Side-chain swaps in a nanobody against a Roseomonas DUF465 protein

The starting design was a nanobody modelled against helices of a DUF465 domain-containing protein from Roseomonas, with its CDR loops and framework both meeting the target. No binding was measured; every structure and effect here came from prediction.

Target sequence: MSRQLKTEKACDWLAALDRRHAHLEATLREALACSLPGSERLNQIKSEKLRVKDQIASLNLYLRGKPISGSEPSAQC

Starting design: QVQLQESGGGLVQAGGSLRLSCAASGRTFSNAEMGWFRQAPGTEREFVAAIDWSSGSSYYADSVKGRFTISIDKAKNTVYLQMNSLKPEDTAVYYCAALIFLPGGPPDDYWGQGTQVTVSS

The two are predicted to dock like this:
């Protein structure tokens, strides 16, 4: 397998994580309207949102860390 | 090094059920997302479901939510996809995938060879 194929599949993961983060943002907005402050549900949503944000940041670093051919930046999806 | 092996694909009638398995070998996971993608002929690869190995939190594509369930067995290093109420539109090659987050470095991704699921009417 070439590095290009692995990079394309890492971009598939990034797209999935981006959608997951957006879903968690929407879920948090709904939960804030319906839940008491500091509830276990709110804390679980916030914790998962932070974890997914950290995963997205880590994967973006992975894509930027790929070898760059010549002067072309190739780390973006 | 991690190797992923899918199993459980096949032919099933619409409305039926099928369970896919993905066995991971090579090392124990601690910080990973594991999940499933699928690709039908002439389409782009599509996210299906994923589960966070440490927390057990799962996420589904809208097209499968309520019909598919992802789960893990940490003792066997295996992830499962239970597919219920199958439709012809679910016909695709299903790929198991892992995204492993390593200390001090970028994450690493691993993919299986794929297993064919065919849903007939």

Numbering is sequential along each chain, not by an antibody scheme. The binder's Glu33, Phe37, Ala50, Ala97, Leu99 and Trp111 surrounded target Trp13. CDR2 faced target Arg20, Glu48 and Arg51, while CDR3 stretched from target Lys6 to Tyr62. Each new design was compared with the working design, the best one so far.

The first design combined Tyr59Gln in CDR2 with Ala98Ser in CDR3. Tyr59 had rested against target Arg19, Arg20 and His23, while Ala98 had only grazed Trp13. Computed binding went down. Gln59 kept the arginines but lost His23, and Ser98 stayed marginal. The missing ring was a plausible cause, though this pair alone could not establish that.

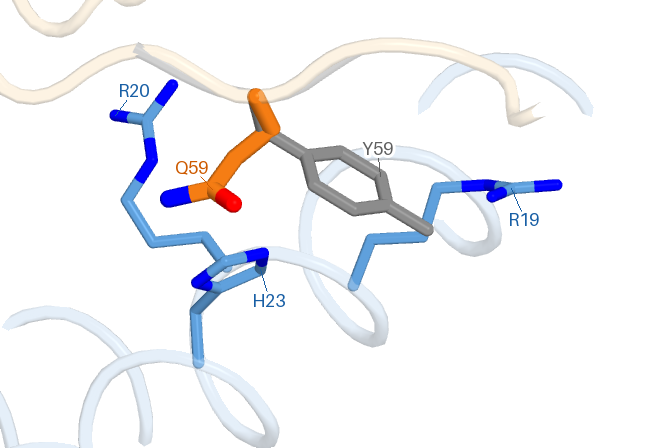
Tyr59Gln beside target Arg19, Arg20 and His23, with the old side chain (overlaid on the new pose) gray, the new one orange and the target's residues blue. In every panel, a dashed line is a polar contact in that particular model; the text counts only contacts that most of the models share.

Leu99Asn changed a CDR3 leucine that lay against target Trp13 and Leu59. The predicted effect was strongly negative, and the binder could not be placed with confidence. An amide between these hydrophobic side chains would probably give up water without finding a hydrogen-bond partner.

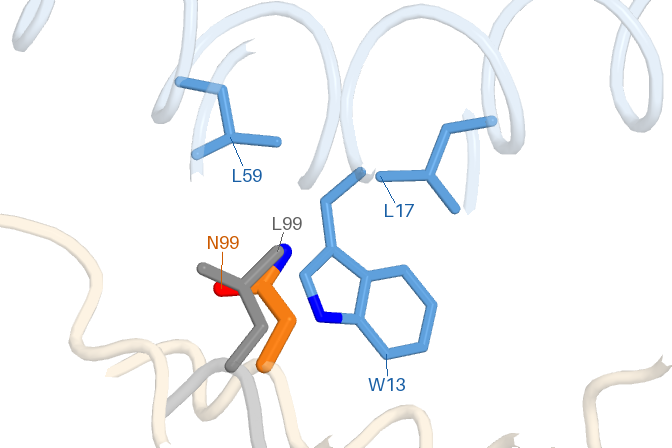
Leu99Asn with target Trp13, Leu17 and Leu59.

In CDR2, Ser57 hydrogen-bonded to target Glu48 and, through its backbone, to Arg20. With Ser57Arg, computed binding stayed about level. The arginine bonded to the backbone of target Gln44 instead, and the salt bridge from binder Glu33 to Arg20 disappeared. Gains and losses apparently balanced, and the swap was not kept.

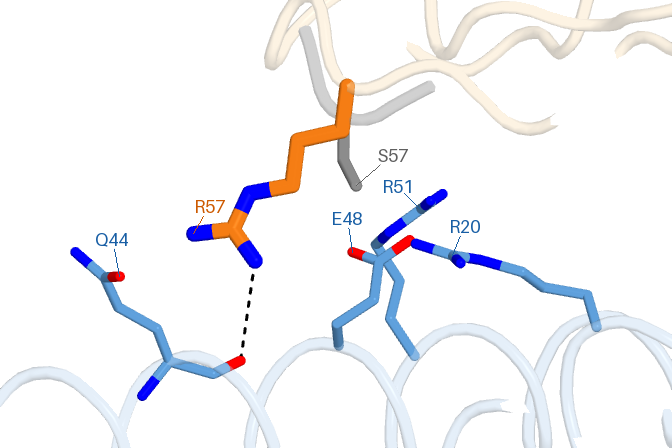
Ser57Arg near target Arg20, Gln44, Glu48 and Arg51.

The next design paired Tyr59Asp with Pro107Phe, removing the tyrosine from target Arg19, Arg20 and His23 and a CDR3 proline from Ser58, Leu59 and Tyr62. The modelled interface was neither better nor worse. Asp59 formed a salt bridge with Arg20 and still touched His23, while Phe107 covered target Lys6, Ala10, Leu59 and Tyr62. One swap may have offset the other, and neither was retained.

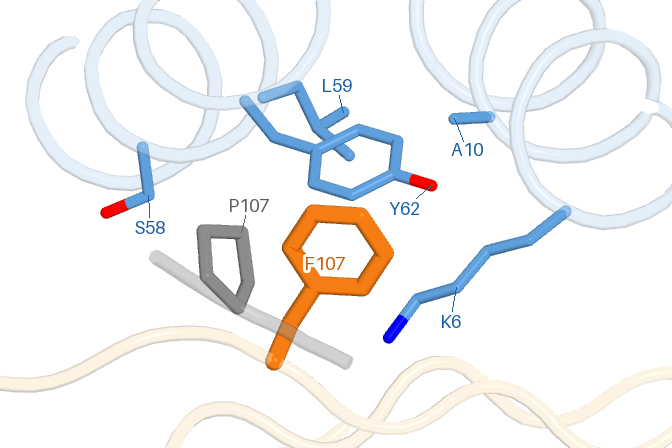
Pro107Phe among target Lys6, Ala10, Ser58, Leu59 and Tyr62.

Asp109 in CDR3 sat against target Lys6 and Ala10, with a hydrogen bond to the Ala10 backbone. Asp109Trp was expected to reduce affinity sharply. No reliable pose emerged, perhaps because the broad, rigid indole could not fit so close to the helix.

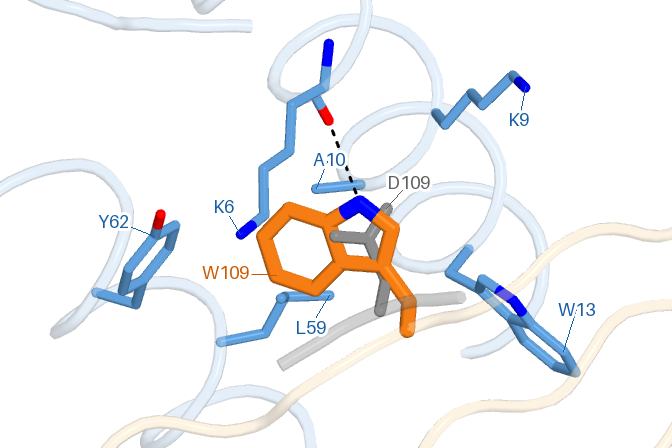
Asp109Trp with target Lys6, Lys9, Ala10, Trp13 and Tyr62.

Tyr59Gln was then tried alone, again replacing the ring that met target Arg19, Arg20 and His23. The modelled interface deteriorated. As before, His23 was lost, as were the contacts of binder Asp109 with Lys6 and binder Trp111 with Trp13. The glutamine was thus enough to explain the first design's decline, possibly because it offered neither tyrosine's flat face nor aspartate's charge to the arginines.

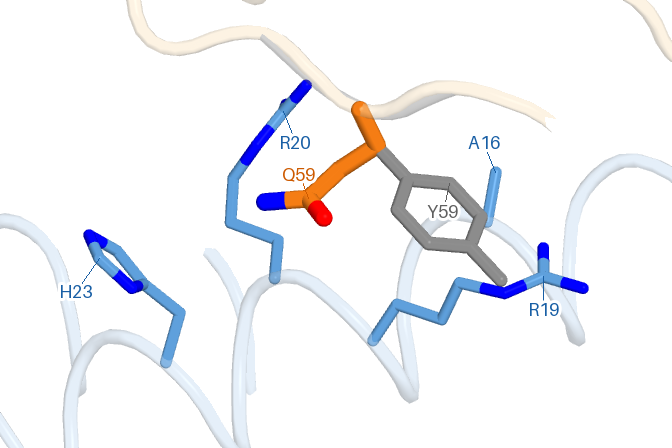
Tyr59Gln near target Arg19, Arg20 and His23, with the old binder overlaid on the new pose.

Pro106Thr altered a CDR3 residue that leaned on target Tyr62. The predicted effect was neutral. The threonine had no lasting contact, although binder Arg45 picked up a salt bridge with target Glu8. The proline's contact seemed dispensable, but with nothing gained overall, it stayed.

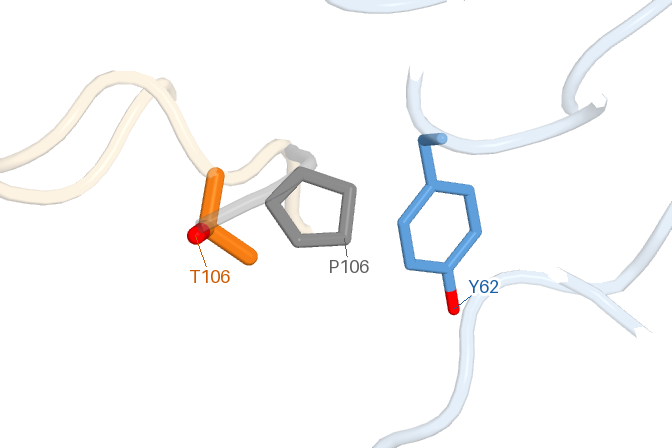
Pro106Thr beside target Tyr62.

Gly35Trp in CDR1 came together with Pro107Thr. The glycine had only brushed target Trp13, and the proline had lain on Ser58, Leu59 and Tyr62. Computed binding went down steeply, leaving no trustworthy pose. A tryptophan may have crowded Trp13, and threonine may have suited the Leu59 patch poorly, but their shares could not be separated.

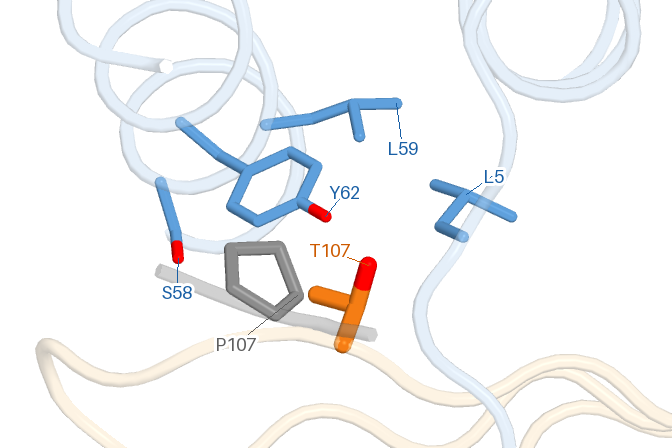
Pro107Thr with target Leu5, Ser58, Leu59 and Tyr62.

Asp109Arg reversed the charge of the residue touching target Lys6 and Ala10. This was expected to hurt badly, and the model found no convincing placement. Repulsion from target Lys6 and Lys9 was a likely contributor.

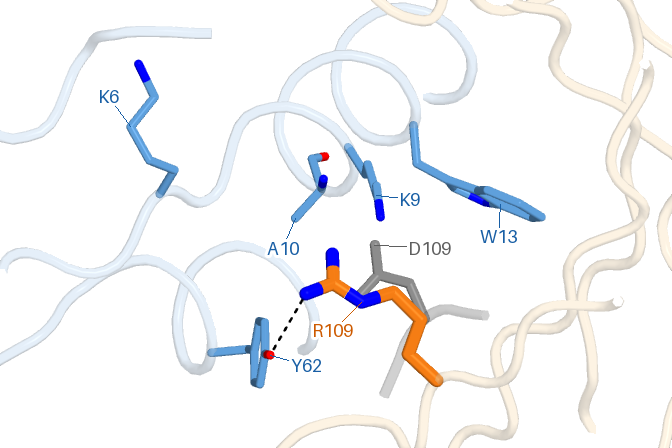
Asp109Arg near target Lys6, Lys9, Ala10 and Trp13.

At the base of CDR3, Ala97Leu enlarged a side chain that touched target Trp13. The predicted effect was negative, and the pose became uncertain. The methyl group probably already filled the space beside the indole.

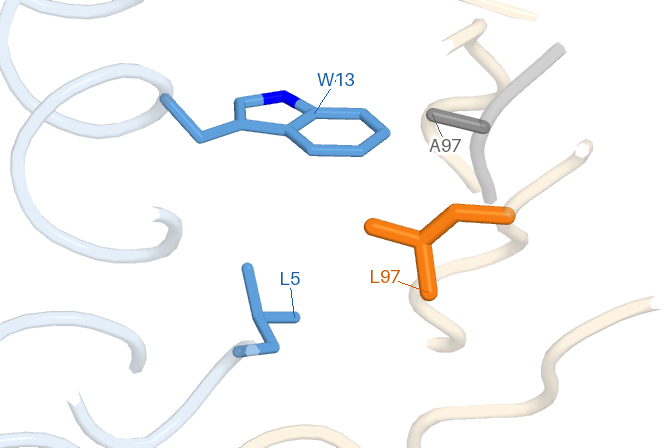
Ala97Leu with target Leu5 and Trp13.

Phe101Trp exchanged one aromatic for another where CDR3 rested on target Gln55 and Ser58. Computed binding went up. Tryptophan kept both contacts and added a hydrogen bond to Ser58. Its ring NH, which phenylalanine lacks, probably suited this polar stretch of helix. This became the working design.

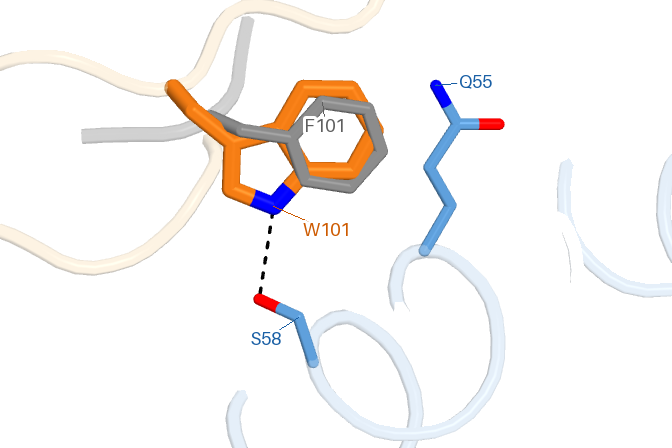
Phe101Trp against target Gln55 and Ser58.

Ala97Leu was repeated with Trp101 in place, again changing the alanine next to target Trp13. The modelled interface deteriorated severely. Once more there was no dependable pose, consistent with too little room for a leucine.

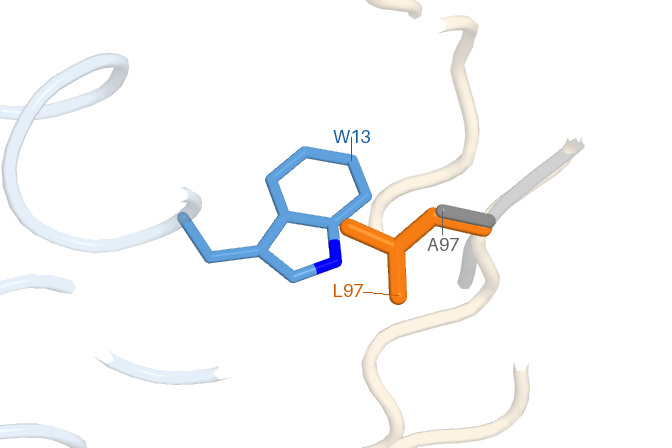
Ala97Leu beside target Trp13, with the variant laid onto the earlier design's pose.

Pro107Thr was next made by itself, at a proline now contacting target Leu59 and Tyr62. It was expected to reduce affinity. Threonine only skimmed those residues, and binder Trp101 lost its hold on target Ser58. A small polar residue seemed to cover this hydrophobic patch poorly, letting the loop shift.

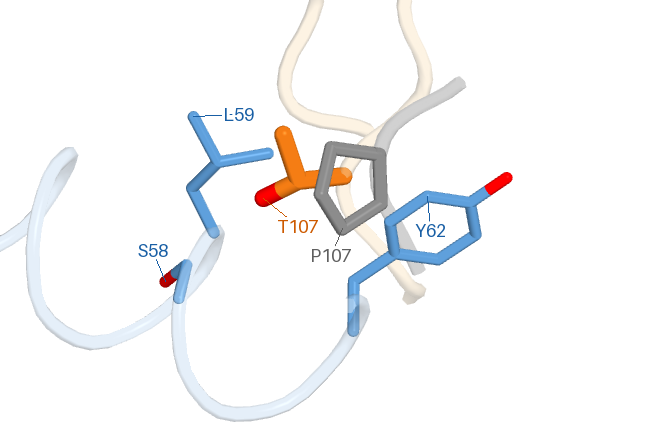
Pro107Thr near target Ser58, Leu59 and Tyr62.

Asp109Asn kept the shape but removed the charge of the side chain at target Lys6 and Ala10. Computed binding went down by a wide margin. Asparagine hydrogen-bonded to the Lys6 backbone and no longer touched Ala10. It had apparently surrendered aspartate's attraction to the lysines without adding nonpolar contact in return.

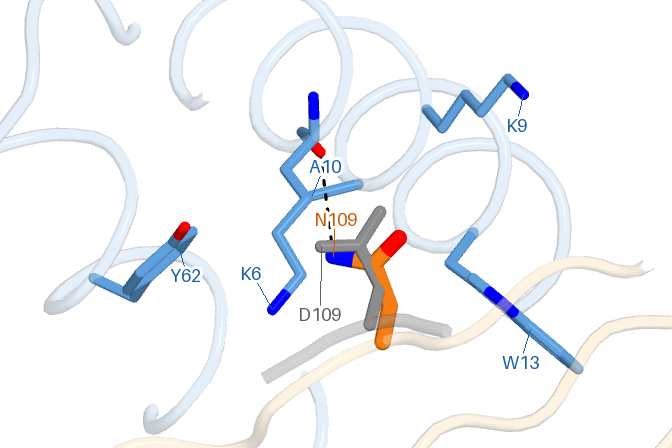
Asp109Asn with target Lys6, Lys9, Ala10 and Trp13.

Asp109Ser shortened the same residue, which had bonded to the backbone of target Ala10 and lain against Lys6. The predicted effect was heavily negative, with the binder's position unresolved. Serine probably supplied too little surface to make up for the lost charge.

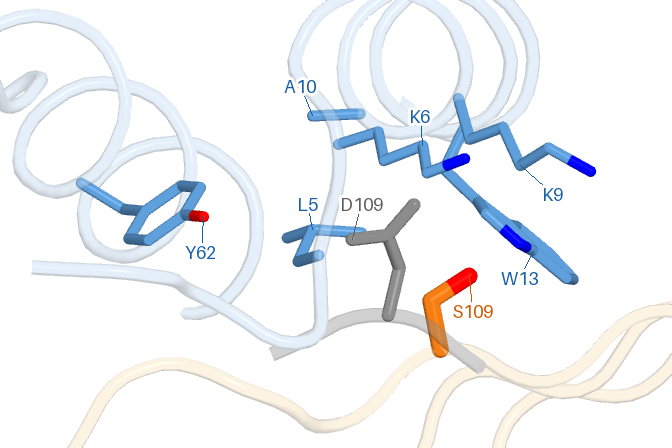
Asp109Ser near target Lys6, Lys9, Ala10 and Trp13.

Tyr59Gln returned, this time alongside Trp101, at the tyrosine spanning target Arg19, Arg20 and His23. It was expected to hurt considerably, and no credible pose remained. The direction matched the earlier glutamine designs, though the contacts did not explain the larger drop.

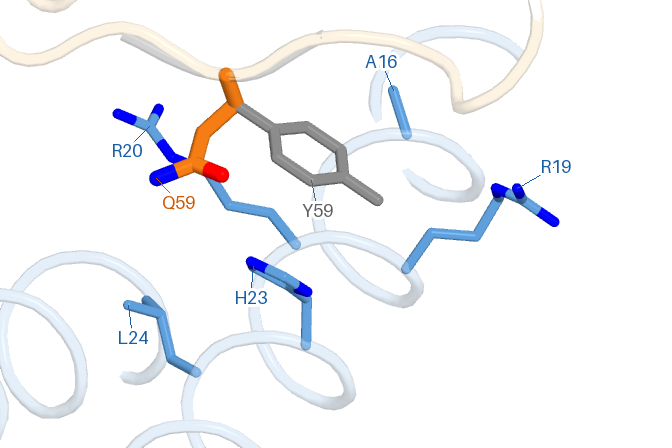
Tyr59Gln near target Arg19, Arg20 and His23, with the variant laid onto the earlier design's pose.

Leu99Gly and Asp108Tyr were combined in CDR3. Leu99 had touched target Trp13 and Leu59, while Asp108 had a salt bridge to Lys6 and a hydrogen bond to Tyr62. The modelled interface deteriorated greatly, and the docking became unreliable. Losing the leucine's hydrophobic bulk would fit the Leu99Asn result, but the tyrosine could also have contributed.

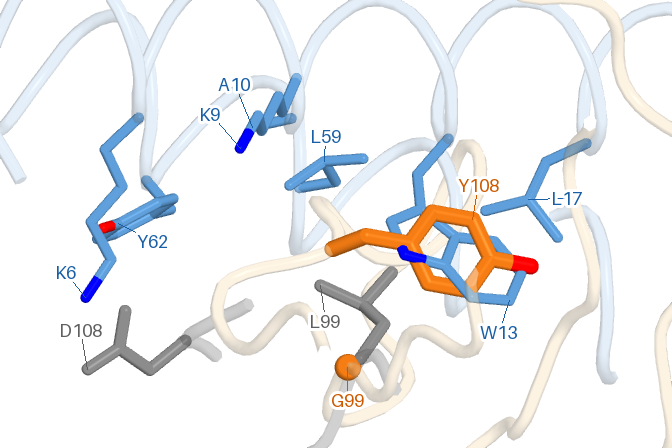
Asp108Tyr and Leu99Gly with target Lys6, Trp13, Leu59 and Tyr62, the variant laid onto the earlier design's pose.

Glu33Gln neutralized a CDR1 residue that lay on target Trp13 and formed a salt bridge with Arg20. The swap was expected to enhance affinity. Gln33 gave up the bridge but touched both Trp13 and Leu17 and hydrogen-bonded to target Gln55. Binder Asn31 and Ser55 also gained hydrogen bonds, to target Arg51 and Glu48 respectively. A neutral amide was probably easier than a carboxylate to bury beside hydrophobic residues. The working design now carried Gln33 and Trp101.

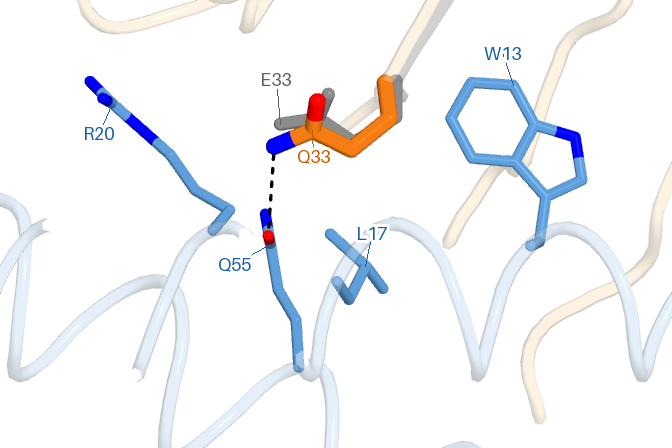
Glu33Gln among target Trp13, Leu17, Arg20 and Gln55.

Pro107Leu and Asp109Met were introduced together. The proline had rested on target Ser58, Leu59 and Tyr62, and the aspartate now had a salt bridge to Lys6 as well as its bond to the Ala10 backbone. The modelled interface improved, and both swaps were kept. Leu107 lay on Leu59 and Tyr62, while Met109 reached across target Lys6, Lys9, Ala10, Trp13 and Tyr62. A flexible nonpolar chain may have replaced aspartate's polar bonds with close packing, which the other replacements could not offer. Neither swap was tried alone, so the credit belonged to the pair.

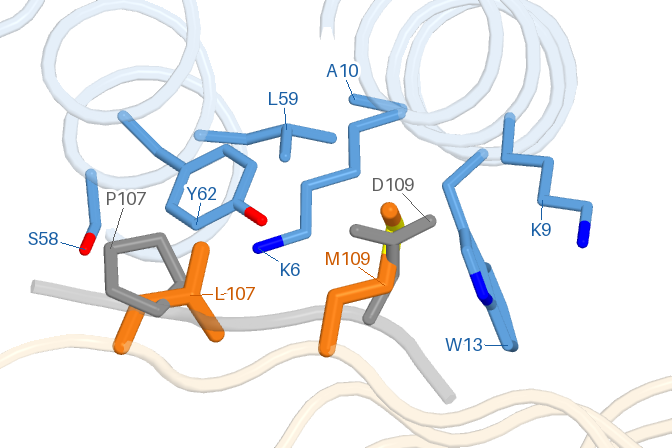
Asp109Met and Pro107Leu with target Lys6, Lys9, Ala10, Trp13, Leu59 and Tyr62.

The best design overall carried Glu33Gln, Phe101Trp, Pro107Leu and Asp109Met. Its computed binding was far above that of the starting design, and its interface was predicted with confidence.

Final design: QVQLQESGGGLVQAGGSLRLSCAASGRTFSNAQMGWFRQAPGTEREFVAAIDWSSGSSYYADSVKGRFTISIDKAKNTVYLQMNSLKPEDTAVYYCAALIWLPGGPLDMYWGQGTQVTVSS

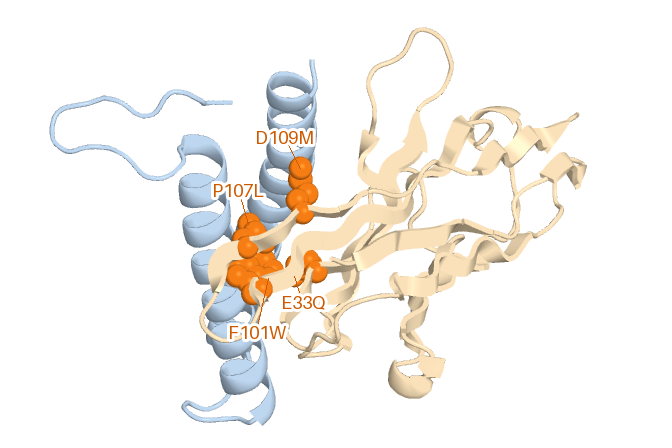
The whole final complex, with the target pale blue, the binder pale orange and the side chains that differ from the start as orange spheres.

For this target, the predictions favored a close, largely nonpolar fit around its Trp13, Leu59 and Tyr62. On the binder, that meant a small alanine at 97 and leucine at 99, supported by framework Phe37 and Trp111, with leucine at 107 and methionine at 109 as a pair. Near target Gln55 and Ser58, they favored neutral side chains that could both pack and hydrogen-bond: glutamine at 33 and tryptophan at 101. Tyr59 remained on target Arg20, and binder Arg45, Asp52 and Asp62 supplied salt bridges to target Asp12, Arg51 and Arg19 respectively. Binder positions 57 and 106 tolerated the swaps tried.

The predictions disfavored extra bulk at binder position 97, a polar residue at 99, threonine at 107 and glutamine at 59. At 109, aspartate was workable, while asparagine, serine, arginine and tryptophan were all expected to reduce affinity severely. A salt bridge appeared worth giving up only when the replacement fitted the surrounding surface better.